# Residue replacements in a minibinder against a *Phaseolus vulgaris* helical-domain protein

The target is the bifunctional inhibitor/plant lipid transfer protein/seed storage helical domain-containing protein of *Phaseolus vulgaris*.

Target sequence: MVWPTRLSEGQMPASCDEYNPLFSPCVPYLVNPDFGIPSPRCCAGAAQVFGKANNPAAIQKLCTCLVVTMPSLSFKPQKLTQLSAACKIKLLFPIDKCIKA

Starting binder sequence: VALLSIRTYRDLLRLLRRVLRRLRRELRREDSPETRQAIRIVRRAIRKVRRREVDLERVRRKIERFLRLFPGSPEYMDMAIAAIIAAD

In silico complex, binder last:
């Protein structure tokens, strides 16, 4: 019965407000190692998310969202690094370092 | 869709079979690698649930977290749930 975090009712973290709606099509790819192909909608959303992360403050906001979100659903960290390559998106920051902090 | 309480393996199967029917209809309208991949994942999830090879409570908690973290994604809800089950 007790919720894991705090119970302002398990709303999406504020740092994720602009990211998680765009990333939602990628959840099947990110959560399952056997999902080998990100969908076209996943790639479109990922391009928008990574495009928003174009300055130090935006990058930190995205990293904060990923640190909260990744363990909650057991996302595979390597799938995140593979996502940019699979969608042909140029990343300008080391996303793998971001989620390992 | 997955706003209903999922309490039993039978509840999981009912959801997964509904998803499989929708994906098969989609495949008939337009054959795509993405739809074929989705069907394979859902069929794997069904097999695991029938064999009790997933932890029901762990899966239910992940589904609840997914719904909380992605509240505005009904069109991908079913597929994400199937992927969570298949990965368990």
């Amino acid at each position: 019965m007790v919720w894991p975090t705090r119970l302002s009712e398990g709303q999406m973290p504020a740092s994720c407000d602009e990211y998680n709606p765009l990333f939602s099509p990628c959840v099947p790819y990110l959560v399952n190692p056997d999902f080998g192909i990100p969908s076209p909608r996943c790639c479109a959303g990922a391009a928008q998310v990574f495009g928003k992360a174009n300055n130090p403050a935006a990058i930190q906001k995205l990293c904060t969202c990923l640190v909260v979100t990744m363990p909650s659903l057991s996302f595979k960290p390597q799938k995140l690094t593979q996502l940019s390559a699979a969608c042909k998106i140029k990343l300008l920051f080391p996303i793998d370092k971001c989620i390992k902090a | 869709v997955a706003l209903l309480s999922i309490r039993t393996y039978r509840d999981l199967l009912r959801l997964l079979r509904r998803v499989l029917r929708r994906l098969r209809r989609e495949l008939r309208r337009e054959d795509s690698p993405e739809t074929r991949q989705a069907i394979r994942i859902v069929r794997r999830a069904i097999r695991k649930v029938r064999r009790r090879e997933v932890d029901l409570e762990r899966v239910r908690r992940k589904i609840e977290r997914f719904l909380r973290l992605f509240p505005g994604s009904p069109e991908y809800m079913d597929m994400a749930i199937a992927a969570i089950i298949a990965a368990d």

All structures and binding effects described here are computed predictions, not measurements.

## 1. Positions 62 and 73

Grafting Lys62 to Leu and Ser73 to Thr onto the starting binder improves its predicted grip on the target. In the binder's loop, Ser73 has no stable contact, whereas Thr73 rests against target Pro21 and hydrogen-bonds to target Ser24. Threonine's methyl and hydroxyl groups plausibly suit this mixed surface, although Leu62, which only grazes target Leu73, may contribute. This variant becomes the template, the best design so far and the basis for further replacements.

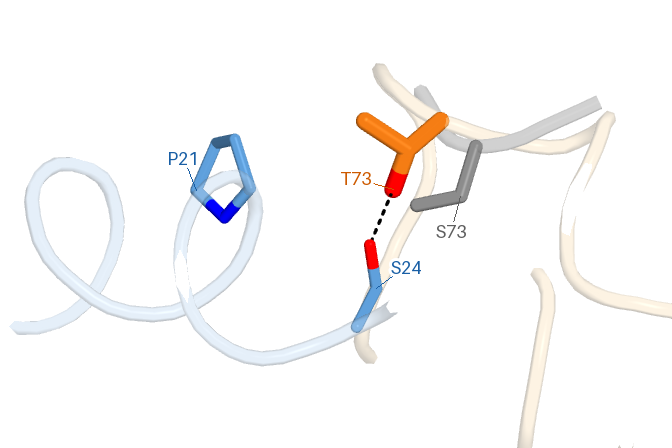
Ser73 to Thr beside target Pro21 and Ser24, with the old side chain gray, the new one orange and target residues blue. Only one of the repeated predictions is pictured each time, with dashes for its possible hydrogen bonds; only those that persist from model to model count as bonds in the text.

## 2. Positions 69 and 70

Should Leu69 to Ala and Phe70 to Asp be made, recognition of the target is expected to deteriorate sharply. In the template, Leu69 touches target Met12 and Leu73, and Phe70 lies against target Asn20, Ser24, Val27 and Leu73. The variant cannot be placed reliably on the target, probably because it removes hydrophobic bulk and brings a charge to a partly nonpolar patch. The template is kept.

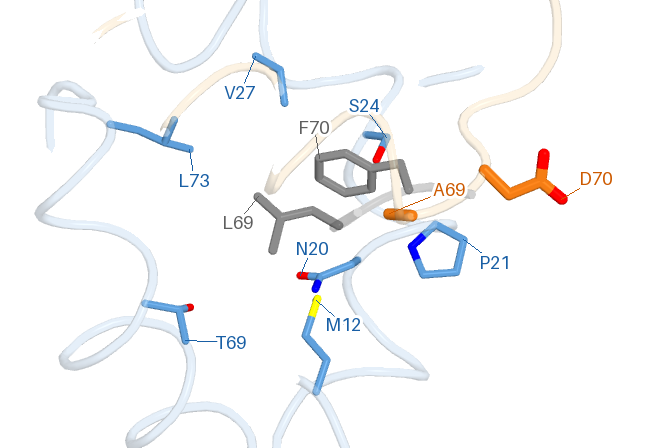
Leu69 to Ala and Phe70 to Asp, with target Met12, Asn20, Ser24, Val27 and Leu73.

## 3. Positions 44 and 65

The variant with Arg44 to Lys and Arg65 to Asn is classified, by prediction, as affinity-enhancing. Lys44 preserves the salt bridge to target Asp34. In helix 3, Asn65 keeps arginine's contact with target Ser72 and adds a hydrogen bond to its backbone. Arg65 makes such a bond in the starting binder, so the shorter amide may simply hold it more steadily. Both replacements enter the template.

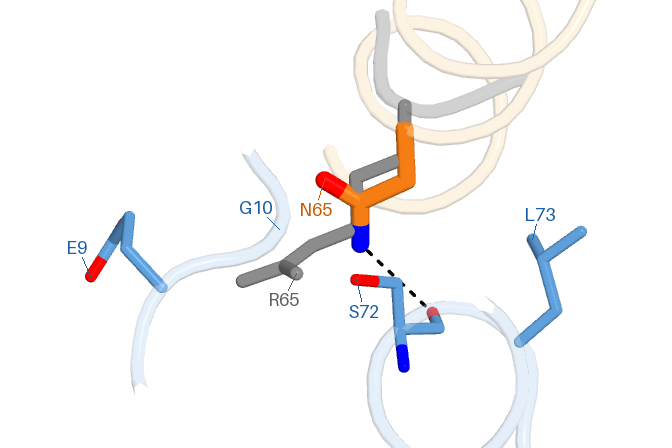
Arg65 to Asn, with target Glu9, Gly10, Ser72 and Leu73.

## 4. Positions 34 and 79

For predicted binding, combining Glu34 to Gln with Met79 to Pro is highly detrimental. Gln34 retains contact with target Ile37 and Pro40 and adds Ser39. Met79 covers target Pro28 and Phe35, but Pro79 scarcely reaches Pro28. Proline also lacks the amide hydrogen that a helix needs, making it the likelier cause. Neither replacement is retained.

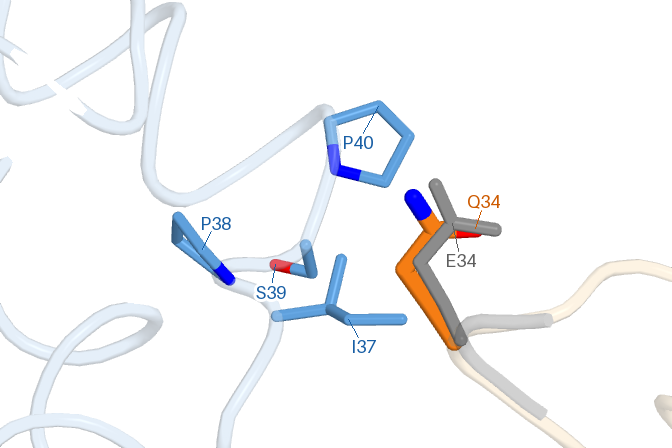
Glu34 to Gln, with target Ile37, Pro38, Ser39 and Pro40.

## 5. Positions 38 and 76

Following Ala38 to Asp and Tyr76 to Ile, the binder is predicted to bind more weakly. Ile76 still meets target Ser24 and Pro25 but loses tyrosine's packing and hydrogen bond with target Arg41. Asp38, like alanine, only brushes target Phe35. Either the shorter reach at 76 or a charge near the target's aromatic ring could be responsible, and the template stands.

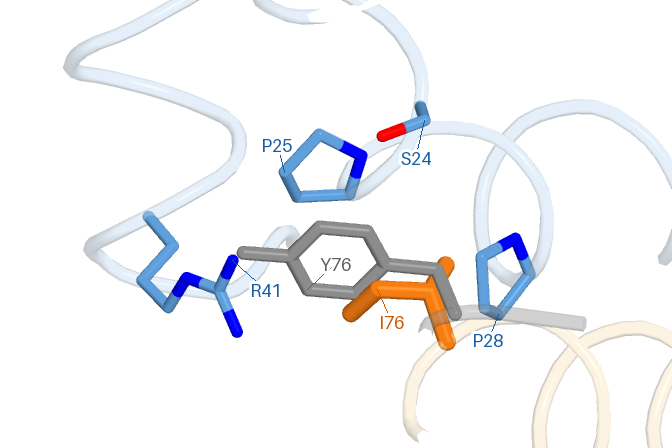
Tyr76 to Ile, with target Ser24, Pro25, Pro28 and Arg41.

## 6. Positions 37 and 70

Grafting Gln37 to Arg and Phe70 to His onto the template greatly loosens its modelled grip. Arg37 touches only target Phe35, giving up glutamine's hydrogen bonds to the backbone of target Gly36 and Ile37. His70 hydrogen-bonds to target Asn20 and Ser24 but leaves Val27 and Leu73. The new polar bonds apparently cannot repay these losses, and the variant is set aside.

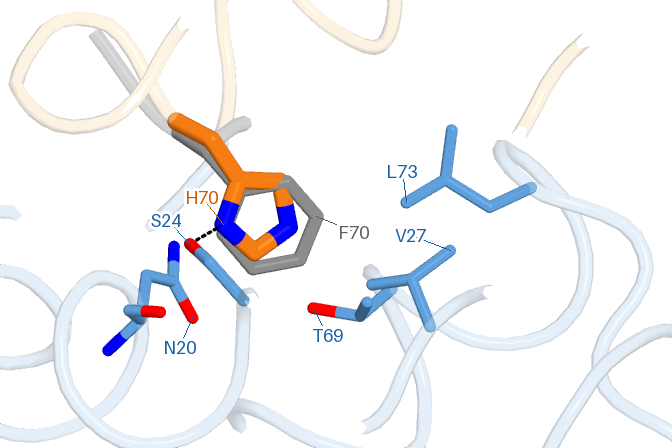
Phe70 to His, with target Asn20, Ser24, Val27 and Leu73.

## 7. Positions 70 and 83

Should Phe70 to Ile and Ala83 to Leu be made, predicted recognition deteriorates severely. Of phenylalanine's partners, Ile70 keeps only target Leu73, which suggests that hydrophobicity without the ring's breadth is insufficient. Leu83 adds target Val31 to alanine's contacts, but helix 2 loses its hydrogen bond to target Ile37 and its salt bridge to target Asp34. The template is unchanged.

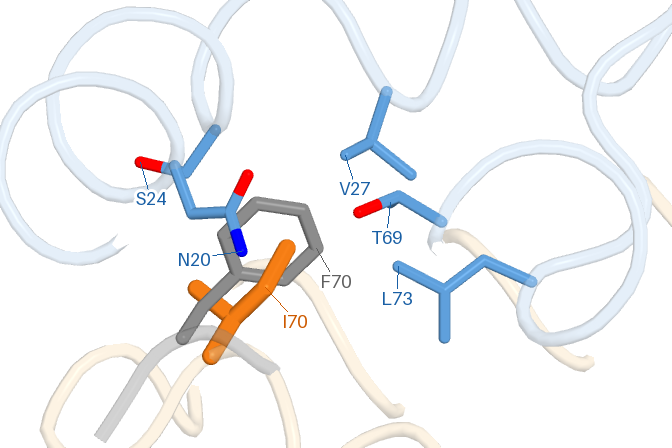
Phe70 to Ile, with target Asn20, Ser24, Val27 and Leu73.

## 8. Positions 34 and 72

The variant carrying Glu34 to Arg and Gly72 to Ala is computed to be affinity-enhancing. Glu34 touches target Ile37 and Pro40; Arg34 instead lies along target Phe35, Ile37 and Ser39 and hydrogen-bonds to the Ile37 backbone. Ala72 supplies a methyl group against target Pro21, where glycine has no lasting contact. Binder Ala38 also settles against target Phe35. These gains seem to outweigh the loss of the Lys44 salt bridge and of Met79's contact with target Phe35. Both replacements join the template.

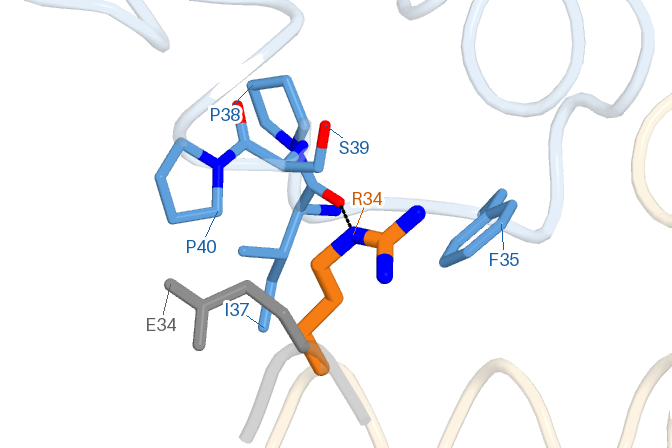
Glu34 to Arg, with target Phe35, Ile37, Ser39 and Pro40.

## 9. Positions 58 and 70

For modelled binding, Arg58 to Pro with Phe70 to Tyr is detrimental. Tyr70 keeps all of phenylalanine's partners, and Pro58 loses only a glancing contact with target Ser74. Proline may strain helix 3, or the added hydroxyl may fit poorly. Elsewhere, Arg34 loses its hydrogen bond to the target backbone and Ala38 leaves target Phe35. The template is retained.

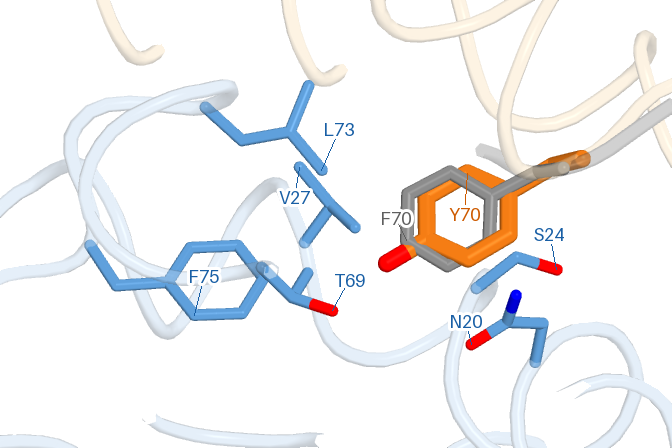
Phe70 to Tyr, with target Asn20, Ser24, Val27, Leu73 and Phe75.

## 10. Positions 84 and 86

Following Ile84 to Leu and Ala86 to His, the binder is expected to hold the target more weakly. His86 hydrogen-bonds to target Asn32, which alanine only skims, and reaches target Asp34. Leu84, however, largely withdraws from isoleucine's partner, target Val31, and helix 2 loses some of its hold on target Phe35 and Ile37. Side-chain shape at 84 may matter more than the added bond. Neither replacement is adopted.

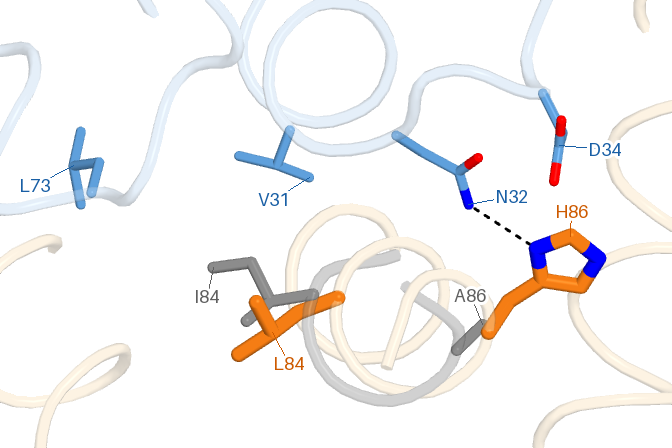
Ala86 to His and Ile84 to Leu, with target Val31, Asn32 and Asp34.

## 11. Positions 56 and 79

Grafting Leu56 to Ile and Met79 to Leu onto the template leaves its predicted grip essentially unchanged. Position 56 has no persistent target contact in either form. Leu79 keeps methionine's contact with target Pro28 and also reaches Phe35, so another nonpolar, helix-compatible residue seems acceptable here. The template stays as it is.

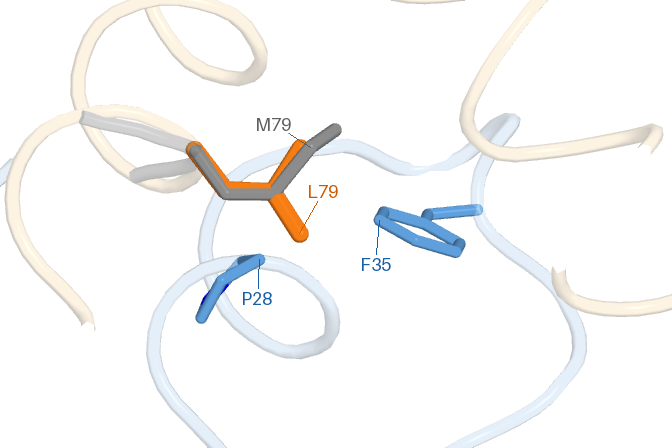
Met79 to Leu, with target Pro28 and Phe35.

## 12. Positions 5 and 77

Should Ser5 to His and Met77 to Thr be made, computed recognition deteriorates greatly. Neither position steadily touches the target before or after, so contacts do not explain the result. An effect on the binder's fold is possible, since threonine favors helices less than methionine does. The variant is discarded.

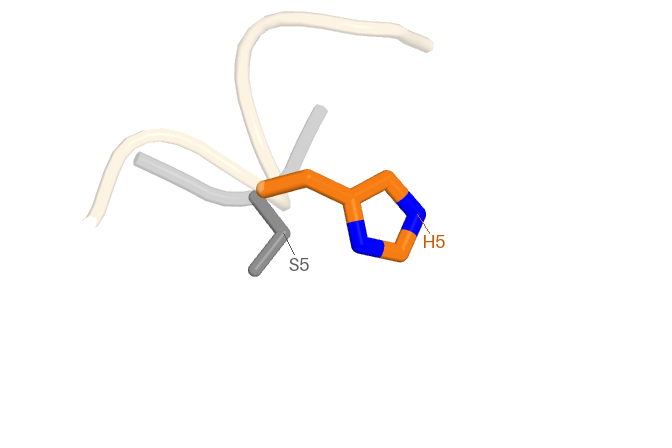
Ser5 to His, with no target residue near enough to be drawn.

## 13. Positions 58 and 80

The pairing of Arg58 to Thr and Ala80 to Pro is predicted to be strongly affinity-reducing. Thr58 loses a marginal contact with target Ser74. Pro80 meets target Val27 and Pro28 as alanine does, but the binder shifts, shedding contacts with target Pro21, Phe35 and Ile37. Distortion of helix 4 by proline is a reasonable inference. The template is kept.

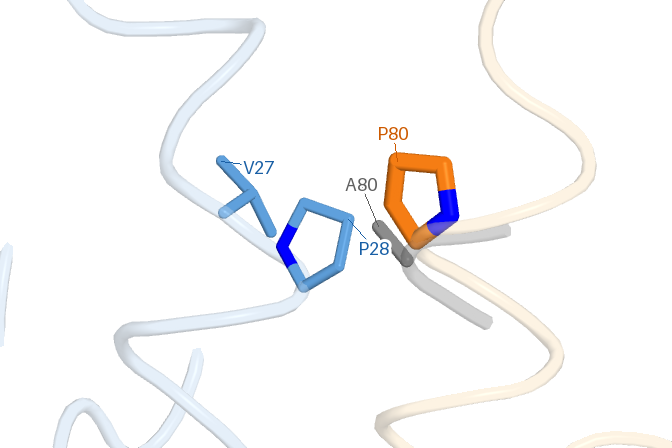
Ala80 to Pro, with target Val27 and Pro28.

## 14. Positions 76 and 79

For predicted binding, Tyr76 to Glu with Met79 to Gln is detrimental. Glu76 forms a salt bridge with target Arg41 but loses tyrosine's contact with target Ser24, while Gln79 only grazes methionine's partner, target Pro28. The Lys44 salt bridge also returns, so charge pairing appears a poor substitute for packing here. Neither replacement is carried forward.

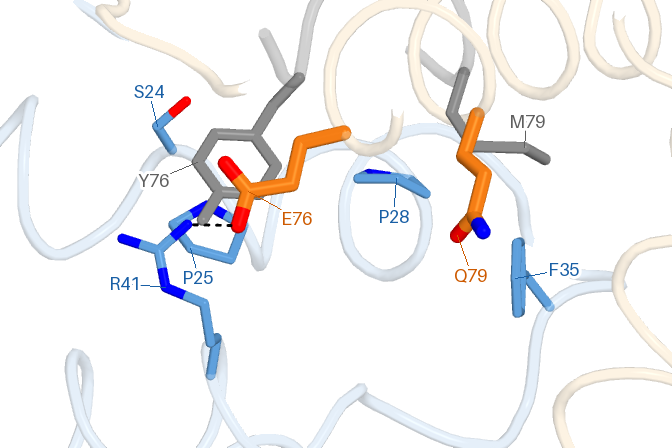
Tyr76 to Glu and Met79 to Gln, with target Ser24, Pro25, Pro28, Phe35 and Arg41.

## 15. Positions 38 and 80

Following Ala38 to Arg and Ala80 to Val, modelled binding is much weaker. Both positions keep their partners: target Phe35 for 38, and target Val27 and Pro28 for 80. Arg34, however, loses target Phe35 and Ser39 and its bond to the target backbone, despite some new helix 2 contacts. Either larger side chain may crowd a space suited to alanine. The template stands.

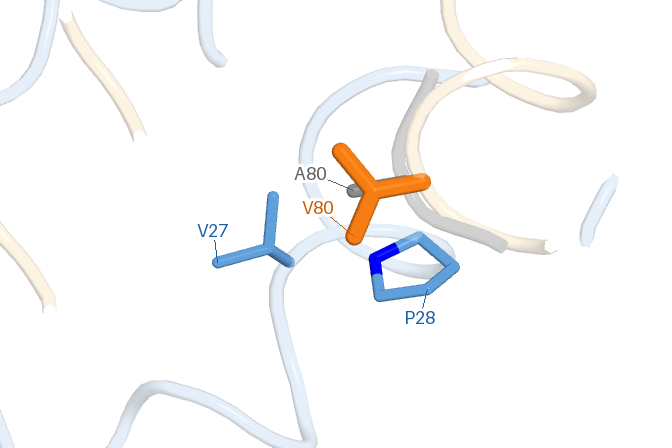
Ala80 to Val, with target Val27 and Pro28.

## 16. Positions 79 and 86

Grafting Met79 to Glu and Ala86 to Val onto the template greatly loosens its computed grip. Glu79 still lies against target Pro28, and position 86 remains at the fringe of target Asn32. Shielding a carboxylate from water against a proline ring is probably costly. Arg34 also loses its hydrogen bond, and Ala38 its contact with target Phe35. The variant is not adopted.

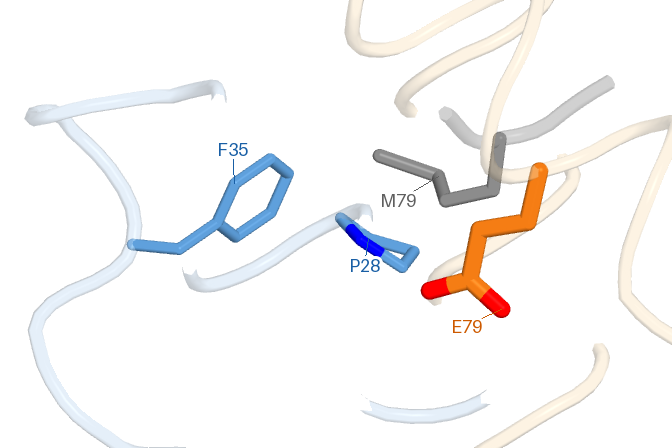
Met79 to Glu, with target Pro28 and Phe35.

## 17. Positions 80 and 86

Should Ala80 to Pro and Ala86 to Ile be made, recognition is predicted to deteriorate severely. In the template, Ala80 sits against target Val27 and Pro28, and Ala86 hardly reaches target Asn32. The variant yields no dependable bound arrangement. Proline at 80 is shared with variant 13, which again suggests a disturbed helix 4 without excluding an effect of Ile86. The template is retained.

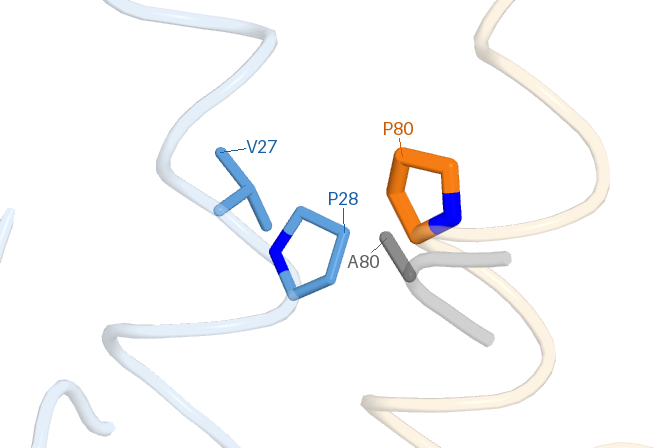
Ala80 to Pro, shown beside target Val27 and Pro28.

## 18. Positions 37 and 62

For predicted binding, Gln37 to Leu with Leu62 to Trp is roughly neutral. Leu37 stays against target Phe35 and Ile37 but cannot make glutamine's hydrogen bonds to the target backbone. Trp62 keeps leucine's contact with target Leu73, bonds to its backbone and reaches target Val27. A loss and a gain may cancel, or both may be small. The template is unchanged.

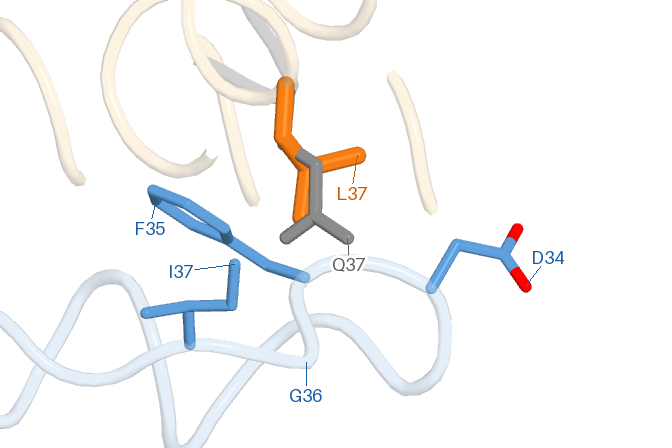
Gln37 to Leu, with target Asp34, Phe35, Gly36 and Ile37.

## 19. Positions 69 and 70

Following Leu69 to Tyr and Phe70 to Val, the binder is predicted to bind far more weakly. Tyr69 keeps its backbone bond to target Asn20 but exchanges leucine's contacts with target Thr69 and Leu73 for packing and a hydrogen bond at target Ser72. Val70 no longer reaches target Val27 or Leu73. Uncovering this hydrophobic patch probably explains the decline, and neither replacement is kept.

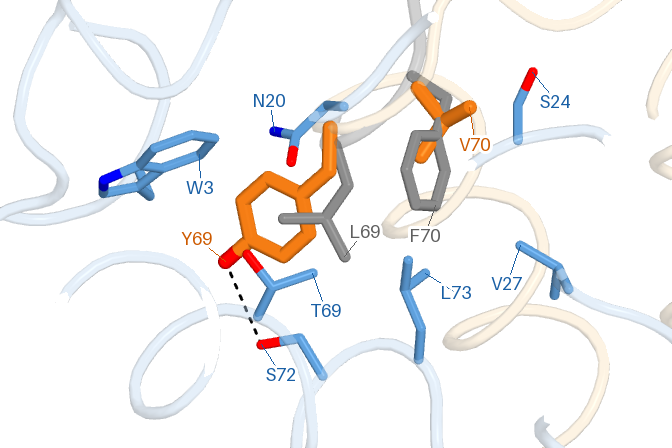
Leu69 to Tyr and Phe70 to Val, with target Asn20, Val27, Thr69, Ser72 and Leu73.

## The resulting design and the target's preferences

The best design is variant 8, which is predicted to bind far better than the starting binder. It carries Glu34 to Arg, Arg44 to Lys, Lys62 to Leu, Arg65 to Asn, Gly72 to Ala and Ser73 to Thr.

Final sequence: VALLSIRTYRDLLRLLRRVLRRLRRELRREDSPRTRQAIRIVRKAIRKVRRREVDLERVRRLIENFLRLFPATPEYMDMAIAAIIAAD

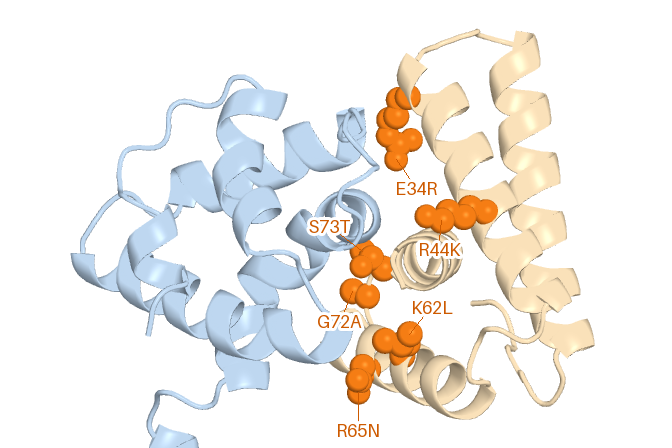
The whole final complex, with the target pale blue, the binder pale orange and side chains that differ from the start as orange spheres.

Because replacements come in pairs, preferences at single positions are inferences. The predictions most consistently favor hydrophobic cover of target Val27 and Leu73, centered on binder Phe70 and supported by Leu62, Phe66 and Leu69, with Asn65 bonding to the adjacent target backbone. In the binder's loop they favor Ala72 and Thr73 against target Pro21, with threonine bonding to target Ser24. Along helix 4 they favor tyrosine at 76, methionine or leucine at 79, alanine at 80 and isoleucine at 84, facing the target from Ser24 to Val31. In helix 2, Arg34 and Gln37 combine packing with hydrogen bonds to the backbone of the target loop around Phe35 and Ile37, beside a small Ala38.

The predictions disfavor prolines within the binder's helices, any tested departure from Phe70, added bulk at 38 or 80, and polar or charged side chains at 79. Across the interface, they favor keeping close nonpolar packing over trading it for new salt bridges or hydrogen bonds.